# Designing a nanobody against the heme-binding protein of Rhizobium

The target is the heme-binding protein from Rhizobium.

Target sequence: MSKTSIVREAFAISLETATRLVSAAIASEERQSIPMSVVVVDAAGQLVHASRMDGATLLSYEVAQRKAWTAAMTGFDTDGVRHFIESDAGSLRSMPHLPGFSVVSGGLPIIVDKRCVGAIGVSGGPAPIDLAVAKVALESL

Starting nanobody, numbered sequentially along its chain: DVQLQASGGGSVQAGGSLRLSCVASQNISSIYSMGWYRQVPGSQRERVALIRKGRTKYAGSVEGRFTISRDNAKNSIYLQMNNLKPEDSAVYYCRALKDGIYWGQGTQVTVSS

Folding the sequences together gives this model.
């Protein structure tokens, strides 16, 4: 008879990987030279690594954090979360009031072996460009 | 979630050709990008070729020799590898990026001089 363990294993994105993601986002052609904020959080939504480029607005950093947090907390990209809450009245009324919540396009979970180990959020340009930059960063892994 | 089945590896002499195939469990038009990566023991996995809507990219060491393509009807991507060299020997992996990163199992390519 096995015992119930007091602890369980969890997996979190490493700083090395988070740094690579942020660097790839900043270097990407898809950014189109728009100054942006790029945020990587762990699976608990806690900051691991981020850059706010010179010229990016302060709002872009806040929004990038919220995109990353939302993707980490839900395990879905922020577009997917938006579509879900638009189809469920209780969620639409309640979830936007969560501190740190954003369904603006540009937040993506980082899924490894079917586990969310963190998330990336990108903000500072038009939403489709923010999203493209986030996707290109994930391509770098 | 996306499952990927890679095939087509094998042994060839230098100068030979191989064609790798990767079949996805989902409609590949819904997948943001797919690609081929390779890994030799003791090294990090490196991107060889990438394909997404309107774009292909290649590692400099394979440009002009390798061609990535996709067939939406077969939910597949391919890597045509021509003029193979011993340094192309590696385990090749198919990769998809959609709502996360998904890997296929590796297929061994061995190029003899």
């Amino acid at each position: 008879m096995s015992k119930t363990s007091i602890v369980r294993e969890a997996f979190a994105i490493s700083l090395e990987t988070a740094t690579r993601l942020v660097s790839a986002a900043i270097a990407s052609e898809e950014r189109q030279s728009i100054p942006m904020s790029v945020v990587v959080v762990d699976a608990a939504g806690q900051l691991v690594h981020a850059s706010r480029m010179d010229g990016a607005t302060l709002l872009s950093y806040e929004v990038a954090q919220r995109k990353a947090w939302t993707a980490a907390m839900t395990g879905f990209d922020t577009d997917g979360v938006r579509h879900f809450i638009e189809s469920d009245a209780g969620s639409l009324r309640s979830m936007p009031h969560l501190p740190g919540f954003s369904v603006v396009s540009g937040g993506l979970p980082i899924i490894v072996d079917k586990r969310c180990v963190g998330a990336i959020g990108v903000s500072g340009g038009p939403a489709p460009i923010d999203l493209a930059v986030a996707k290109v960063a994930l391509e770098s892994l | 979630d996306v499952q990927l089945q890679a095939s087509g590896g094998g042994s060839v002499q230098a100068g030979g050709s191989l064609r790798l195939s990767c079949v996805a469990s989902q409609n590949i038009s819904s997948i943001y990008s797919m690609g081929w990566y390779r890994q030799v023991p003791g090294s990090q996995r490196e991107r060889v070729a990438l394909i997404r809507k309107g774009r292909t990219k290649y590692a400099g060491s394979v440009e002009g020799r390798f061609t990535i393509s996709r067939d939406n009807a077969k939910n597949s991507i391919y890597l045509q590898m021509n003029n193979l060299k011993p340094e192309d020997s590696a385990v090749y992996y198919c990769r998809a990026l959609k709502d996360g990163i998904y890997w296929g199992q590796g297929t061994q390519v061995t190029v003899s001089s």

Every structure and outcome here is a computational prediction, not an experimental measurement.

## Step 1: S33H

Q: The binder's Ser33, in CDR1, lies against the target's Glu139 and hydrogen-bonds to it. What happens when histidine takes its place?

A: The variant ranks lower than the starting design, which remains the running best. No reliable pose emerges, so the new contacts are unknown. Histidine can also donate a hydrogen bond, but its ring may be too bulky to do so from where serine sits.

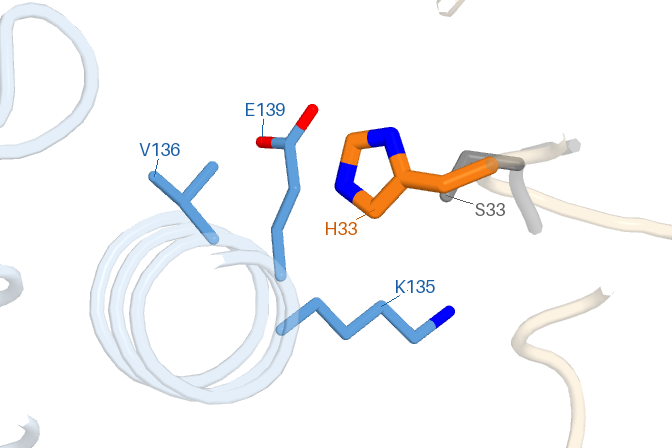
S33H, with the old side chain in gray, the new one in orange, and target residues Lys135, Val136 and Glu139 in blue. Here and below, any dashes link polar atoms that lie close in one sampled model; a bond that most other predictions lack is treated as absent in the text.

## Step 2: S33R

Q: The same serine's partner, the target's Glu139, is negatively charged. How does a positively charged arginine compare with it?

A: It also ranks lower, with no dependable placement on the target. A salt bridge needs suitable geometry as well as opposite charges, and arginine probably overshoots a glutamate close enough for serine to reach.

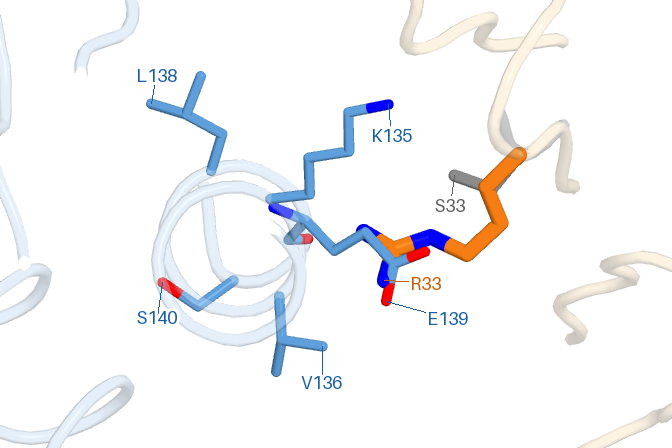
S33R laid onto the earlier design's pose, near target residues Lys135, Leu138 and Glu139.

## Step 3: G100T

Q: In the binder's CDR3, Gly100 only grazes the target's Ile111. What follows from putting threonine there?

A: The design ranks higher, and G100T is carried forward. Thr100 rests against the target's Pro109 and Ile111 and hydrogen-bonds to the backbone of both. Threonine seems suited to this strand, offering a hydroxyl to its backbone and a methyl group to its nonpolar side chains.

Elsewhere, the binder's Arg95 shifts its hydrogen bond from the backbone of the target's Leu138 to that of Glu139, while the binder's Tyr37 loses its own bond to the Glu139 backbone. The binder's Asp99 also comes up against the target's Asp77.

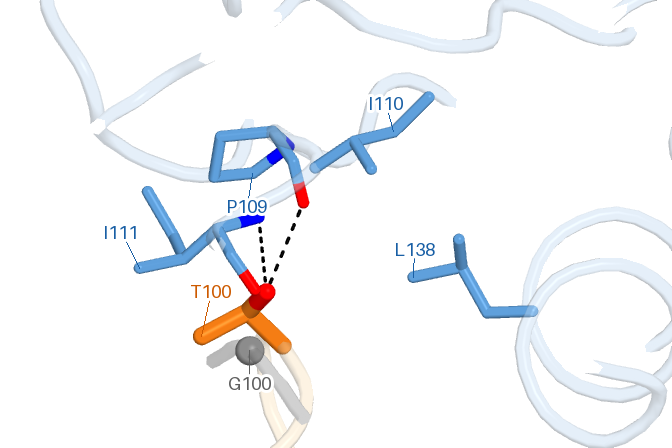
G100T beside target residues Pro109, Ile110, Ile111 and Leu138.

## Step 4: R52D

Q: The binder's Arg52, in CDR2, forms salt bridges with the target's Glu30 and Glu139. Where does an aspartate leave the design?

A: It ranks far lower than the running best, and its pose is uncertain. The likely reason is that the substitution removes both salt bridges and points a negative charge toward two glutamates.

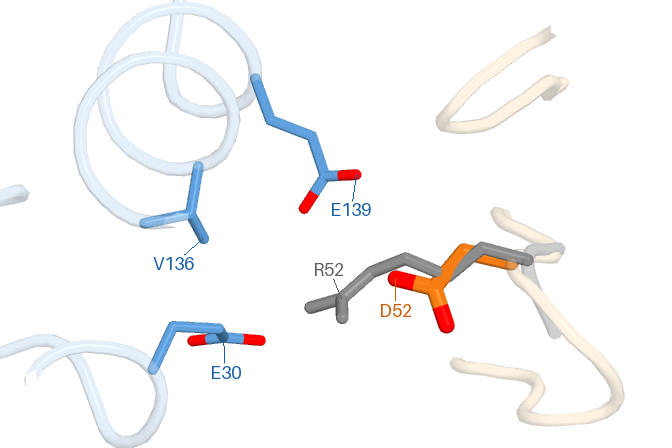
R52D laid onto the earlier design's pose, with target residues Glu30, Val136 and Glu139.

## Step 5: I101P

Q: Ile101, in the binder's CDR3, makes a nonpolar contact with the target's Leu141. How does proline fare in its place?

A: This variant ranks far lower and cannot be placed with confidence. Proline has less reach, restricts the backbone and lacks an amide hydrogen, so it may both give up the leucine contact and distort the loop beside the binder's Thr100.

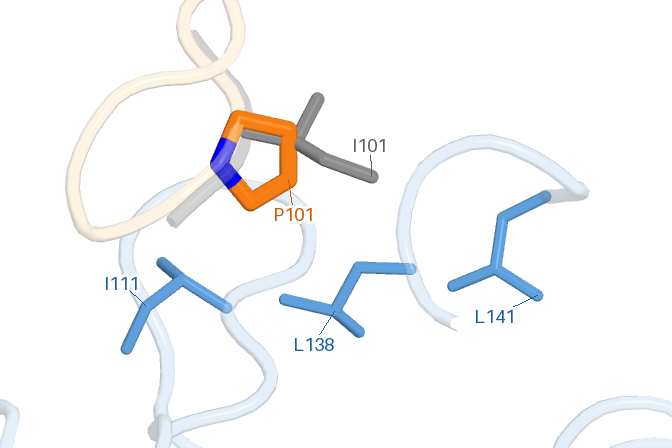
I101P laid onto the earlier design's pose, with target residues Ile111, Leu138 and Leu141.

## Step 6: R52Y

Q: Return to the binder's Arg52, which bridges the target's Glu30 and Glu139. What if it becomes tyrosine, a neutral hydrogen-bond donor?

A: Tyrosine ranks far lower too, again without a trustworthy pose. Since a neutral residue fares badly as well as an acidic one, repulsion is unlikely to be the whole story. The site appears to need arginine's positive charge, its reach, or both.

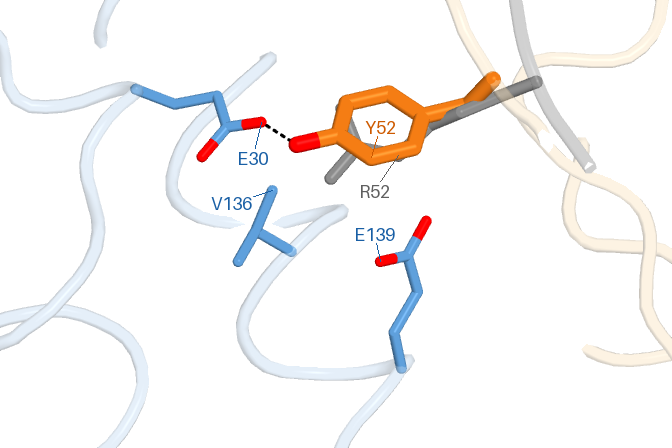
R52Y near target residues Glu30, Val136 and Glu139.

## Step 7: D99P

Q: The binder's Asp99, in CDR3, touches the target's Asp77, bringing two negative charges close together. What does an uncharged proline do here?

A: The design ranks lower, so Asp99 stays. Pro99 lies against the target's Pro109, the binder's Asp1 gains a salt bridge to the target's Lys114, and the binder's Ser33 settles against the target's Glu139.

However, the binder's Thr100 loses both hydrogen bonds to the target backbone, and its Leu97 loses contact with the target's Lys135. Proline probably reshapes the loop at a cost greater than any relief from repulsion.

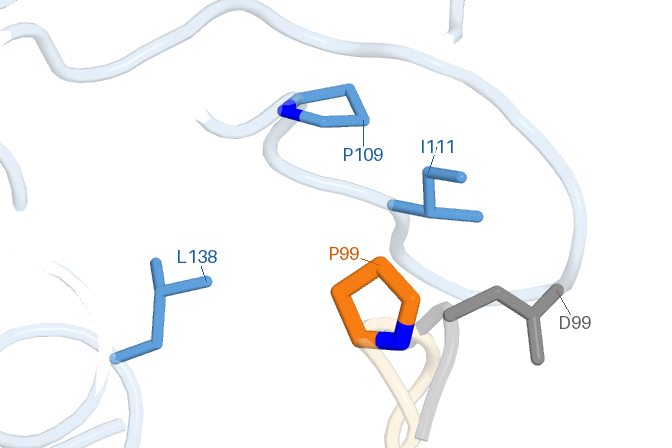
D99P, with the old binder laid onto the new pose, near target residues Pro109, Ile111 and Leu138.

## Step 8: T100V

Q: The binder's Thr100 touches the target's Pro109 and Ile111 and hydrogen-bonds to their backbone. How does valine, with nearly the same shape, compare?

A: Valine ranks far lower, and no convincing complex is predicted. It has a methyl group where threonine has a hydroxyl, so the comparison suggests that hydrogen bonding to the strand is central to threonine's contribution.

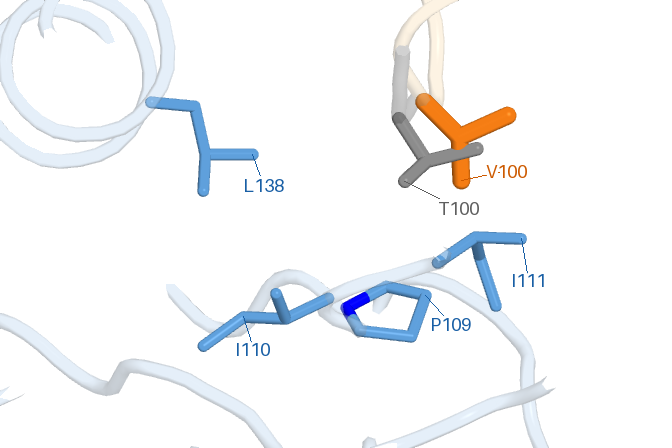
T100V beside target residues Pro109, Ile110, Ile111 and Leu138.

## Step 9: D99S

Q: The binder's Asp99 still sits against the like-charged Asp77 of the target. What comes of substituting a small, neutral serine?

A: The two designs rank about the same, and the running best is unchanged. Ser99 keeps the contact with the target's Asp77 without the like charge. That repulsion may cost little, perhaps because water screens it.

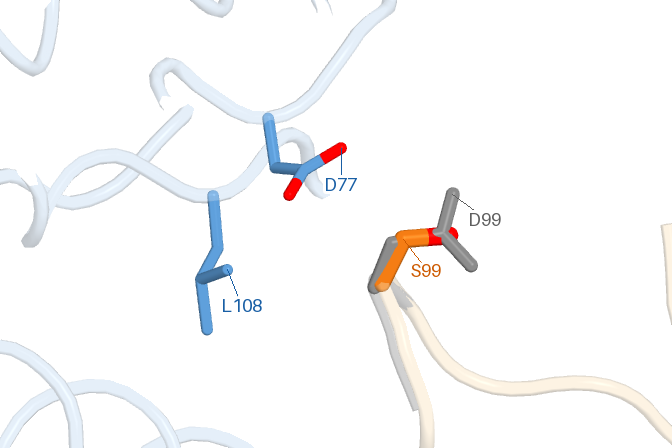
D99S with target residues Asp77 and Leu108.

## Step 10: L97H

Q: Leu97, in the binder's CDR3, nestles against Lys135, Leu138 and Glu139 on a target helix. What is the effect of histidine there?

A: The result ranks far lower, with its pose unresolved. Although lysine and glutamate have charged tips, their carbon stems can join a leucine to make a nonpolar patch. A flat, polar ring is probably a poor match for it.

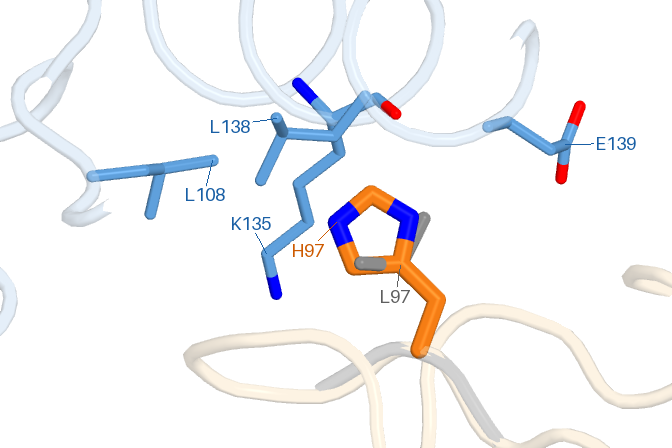
L97H laid onto the earlier design's pose, with target residues Leu108, Lys135, Leu138 and Glu139.

## Step 11: T100L

Q: The target's Pro109 and Ile111, which the binder's Thr100 both touches and hydrogen-bonds to, have nonpolar side chains. How does a larger, nonpolar leucine do beside them?

A: It ranks far lower and yields no reliable pose. Like valine, leucine has no hydroxyl to offer the target backbone, which plausibly accounts for both results. Its extra bulk may also crowd the strand.

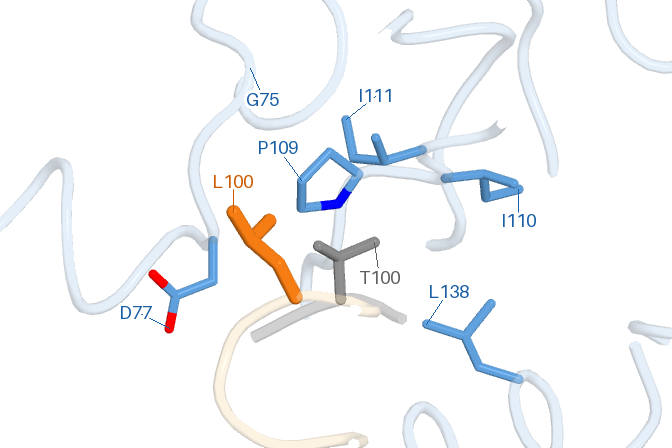
T100L near target residues Asp77, Pro109, Ile111 and Leu138.

## Step 12: L97A

Q: Suppose the binder's Leu97, lying against the target's Lys135, Leu138 and Glu139, becomes alanine, which is smaller but still nonpolar. Where does that rank?

A: Far lower than the running best, and the binder's position is left in doubt. A lone methyl group probably cannot cover the helix as leucine does. Taken with the histidine result, this suggests that both size and nonpolar character matter.

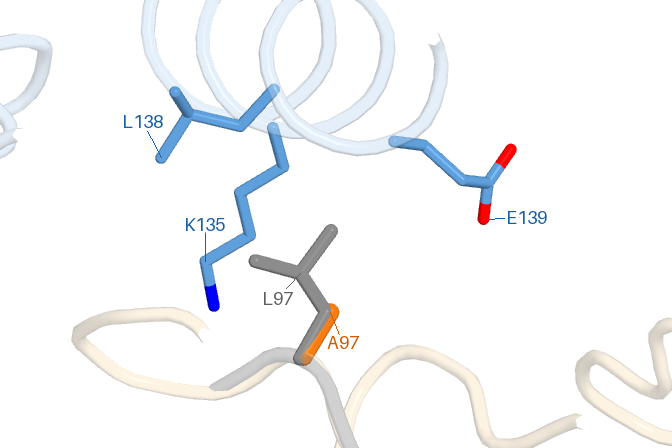
L97A laid onto the earlier design's pose, with target residues Lys135, Leu138 and Glu139.

## Step 13: S33N

Q: In the running best, the binder's Ser33 hydrogen-bonds to the target's Glu139. What about asparagine, another fairly small polar residue?

A: Asparagine ranks far lower, and its contacts cannot be read with confidence. Histidine, arginine and asparagine can all donate hydrogen bonds, but all are larger than serine, so limited room is the simplest inference.

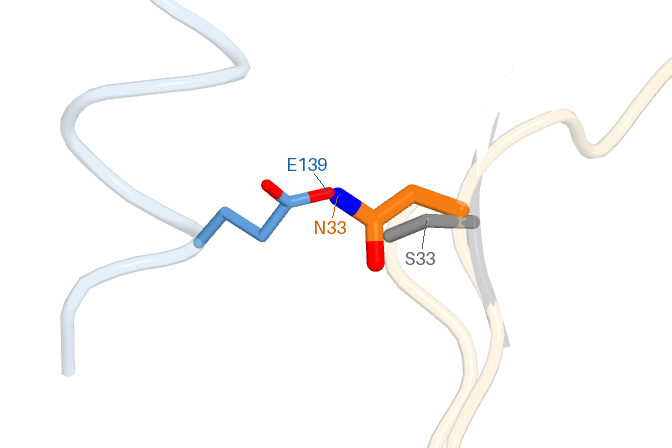
S33N laid onto the earlier design's pose, beside the target's Glu139.

## Step 14: Y32N

Q: Next door in CDR1, the binder's Tyr32 leans on the target's Lys135. How does the design respond to asparagine at this position?

A: It ranks far lower, with no well-defined complex. An aromatic ring gives lysine's carbon stem a broad surface to lie against, which a short amide presumably cannot supply.

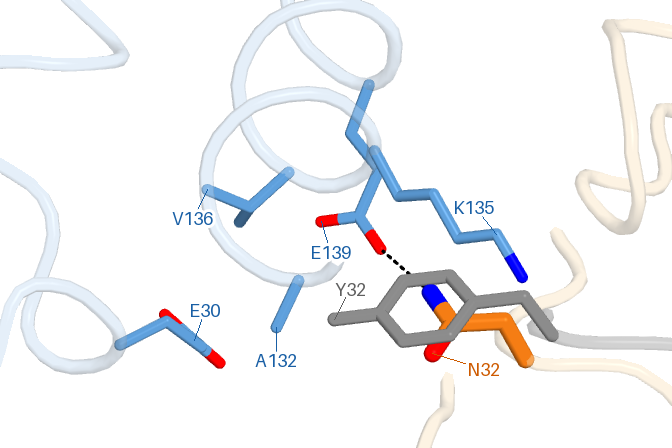
Y32N near target residues Ala132, Lys135, Val136 and Glu139.

## Step 15: L97I

Q: The binder's Leu97 contacts the target's Lys135, Leu138 and Glu139. What happens with its isomer, isoleucine?

A: Isoleucine ranks higher, so L97I joins G100T in the running best. Ile97 touches the same target residues, and the binder's Tyr37 regains its hydrogen bond to the backbone of the target's Glu139.

The contacts at position 97 do not themselves explain the gain. Branching closer to the backbone may seat the loop better while preserving the nonpolar bulk that histidine and alanine lack.

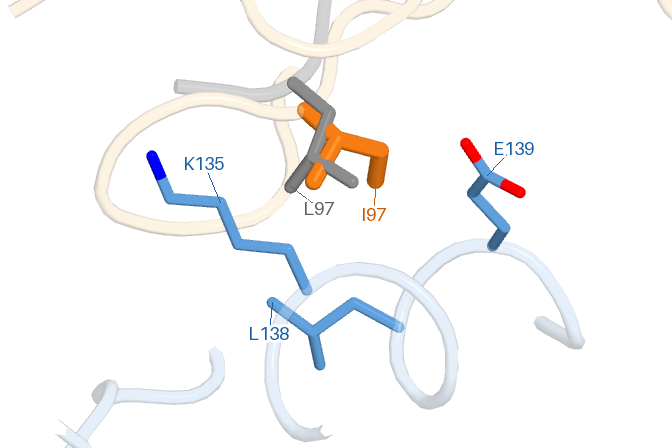
L97I with target residues Lys135, Leu138 and Glu139.

## Step 16: Y32F

Q: The binder's Tyr32 now touches the target's Val136 as well as Lys135. Phenylalanine has the same ring without the hydroxyl, so how do the two compare?

A: The phenylalanine variant ranks higher and becomes the running best. Phe32 keeps both contacts and adds the target's Ala132. The backbone of the binder's Lys98 gains a hydrogen bond to the target's Lys135. Meanwhile, the target's Glu139 loses its contact with the binder's Ile97, and its backbone loses a hydrogen bond from the binder's Arg47.

Read alongside Y32N, this points to the ring as the useful part. Without the hydroxyl, it may settle more easily on the helix's nonpolar surface.

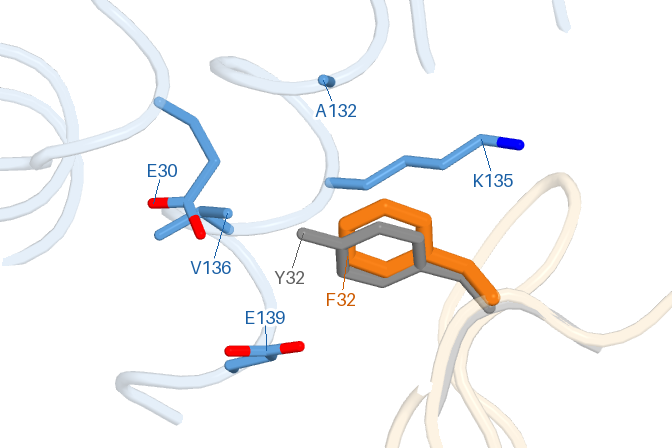
Y32F near target residues Ala132, Lys135, Val136 and Glu139.

## Step 17: D99S

Q: With Phe32 and Ile97 in place, the binder's Asp99 still touches the target's Asp77. What does serine do in this setting?

A: Once more it ranks about level, and Asp99 is retained. Ser99 touches the target's Asp77 without the charge conflict, but the backbone hydrogen bond from the binder's Lys98 to the target's Lys135 disappears. These effects may cancel, or both may be small.

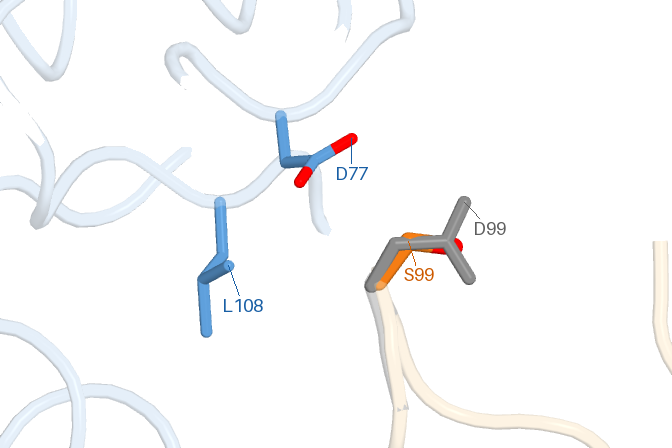
D99S beside target residues Asp77 and Leu108.

## The best design

The overall best carries Y32F/L97I/G100T and ranks far higher than the starting nanobody, although confidence in its predicted interface is only moderate.

Final sequence: DVQLQASGGGSVQAGGSLRLSCVASQNISSIFSMGWYRQVPGSQRERVALIRKGRTKYAGSVEGRFTISRDNAKNSIYLQMNNLKPEDSAVYYCRAIKDTIYWGQGTQVTVSS

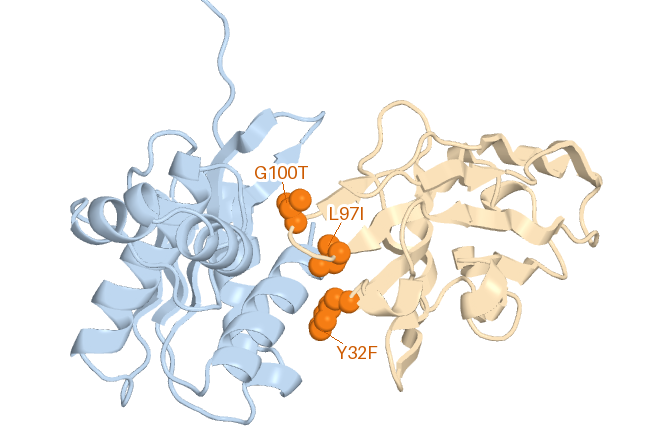
The whole final complex, with the target in pale blue, the binder in pale orange and the Y32F/L97I/G100T side chains as orange spheres.

## What this target wants from a binder

Along the target helix bearing Ala132, Lys135, Val136 and Leu138, the predictions favor nonpolar cover: an aromatic ring at binder position 32, preferably phenylalanine, and a branched aliphatic side chain at 97, preferably isoleucine. At the target strand, they favor threonine at binder position 100, which in the final model touches Pro109 and Ile111 and keeps a hydrogen bond to the Pro109 backbone. The binder's Ile101 adds a nonpolar contact with the target's Leu141.

Around the target's Glu139, they favor a small serine at binder position 33 and an arginine at 52 that also reaches the target's Glu30. The binder's Tyr37, Leu50 and Arg95 contact the same Glu139, and its Arg55 pairs with the target's Glu29 and Glu30, but no substitution tests their importance.

The predictions argue against enlarging the binder's Ser33, making position 52 neutral or acidic, removing the ring at 32 or the hydroxyl at 100, putting a small or polar residue at 97, and placing proline at 99 or 101. Removing the like charge at position 99 with serine is tolerated, but brings no predicted gain in binding.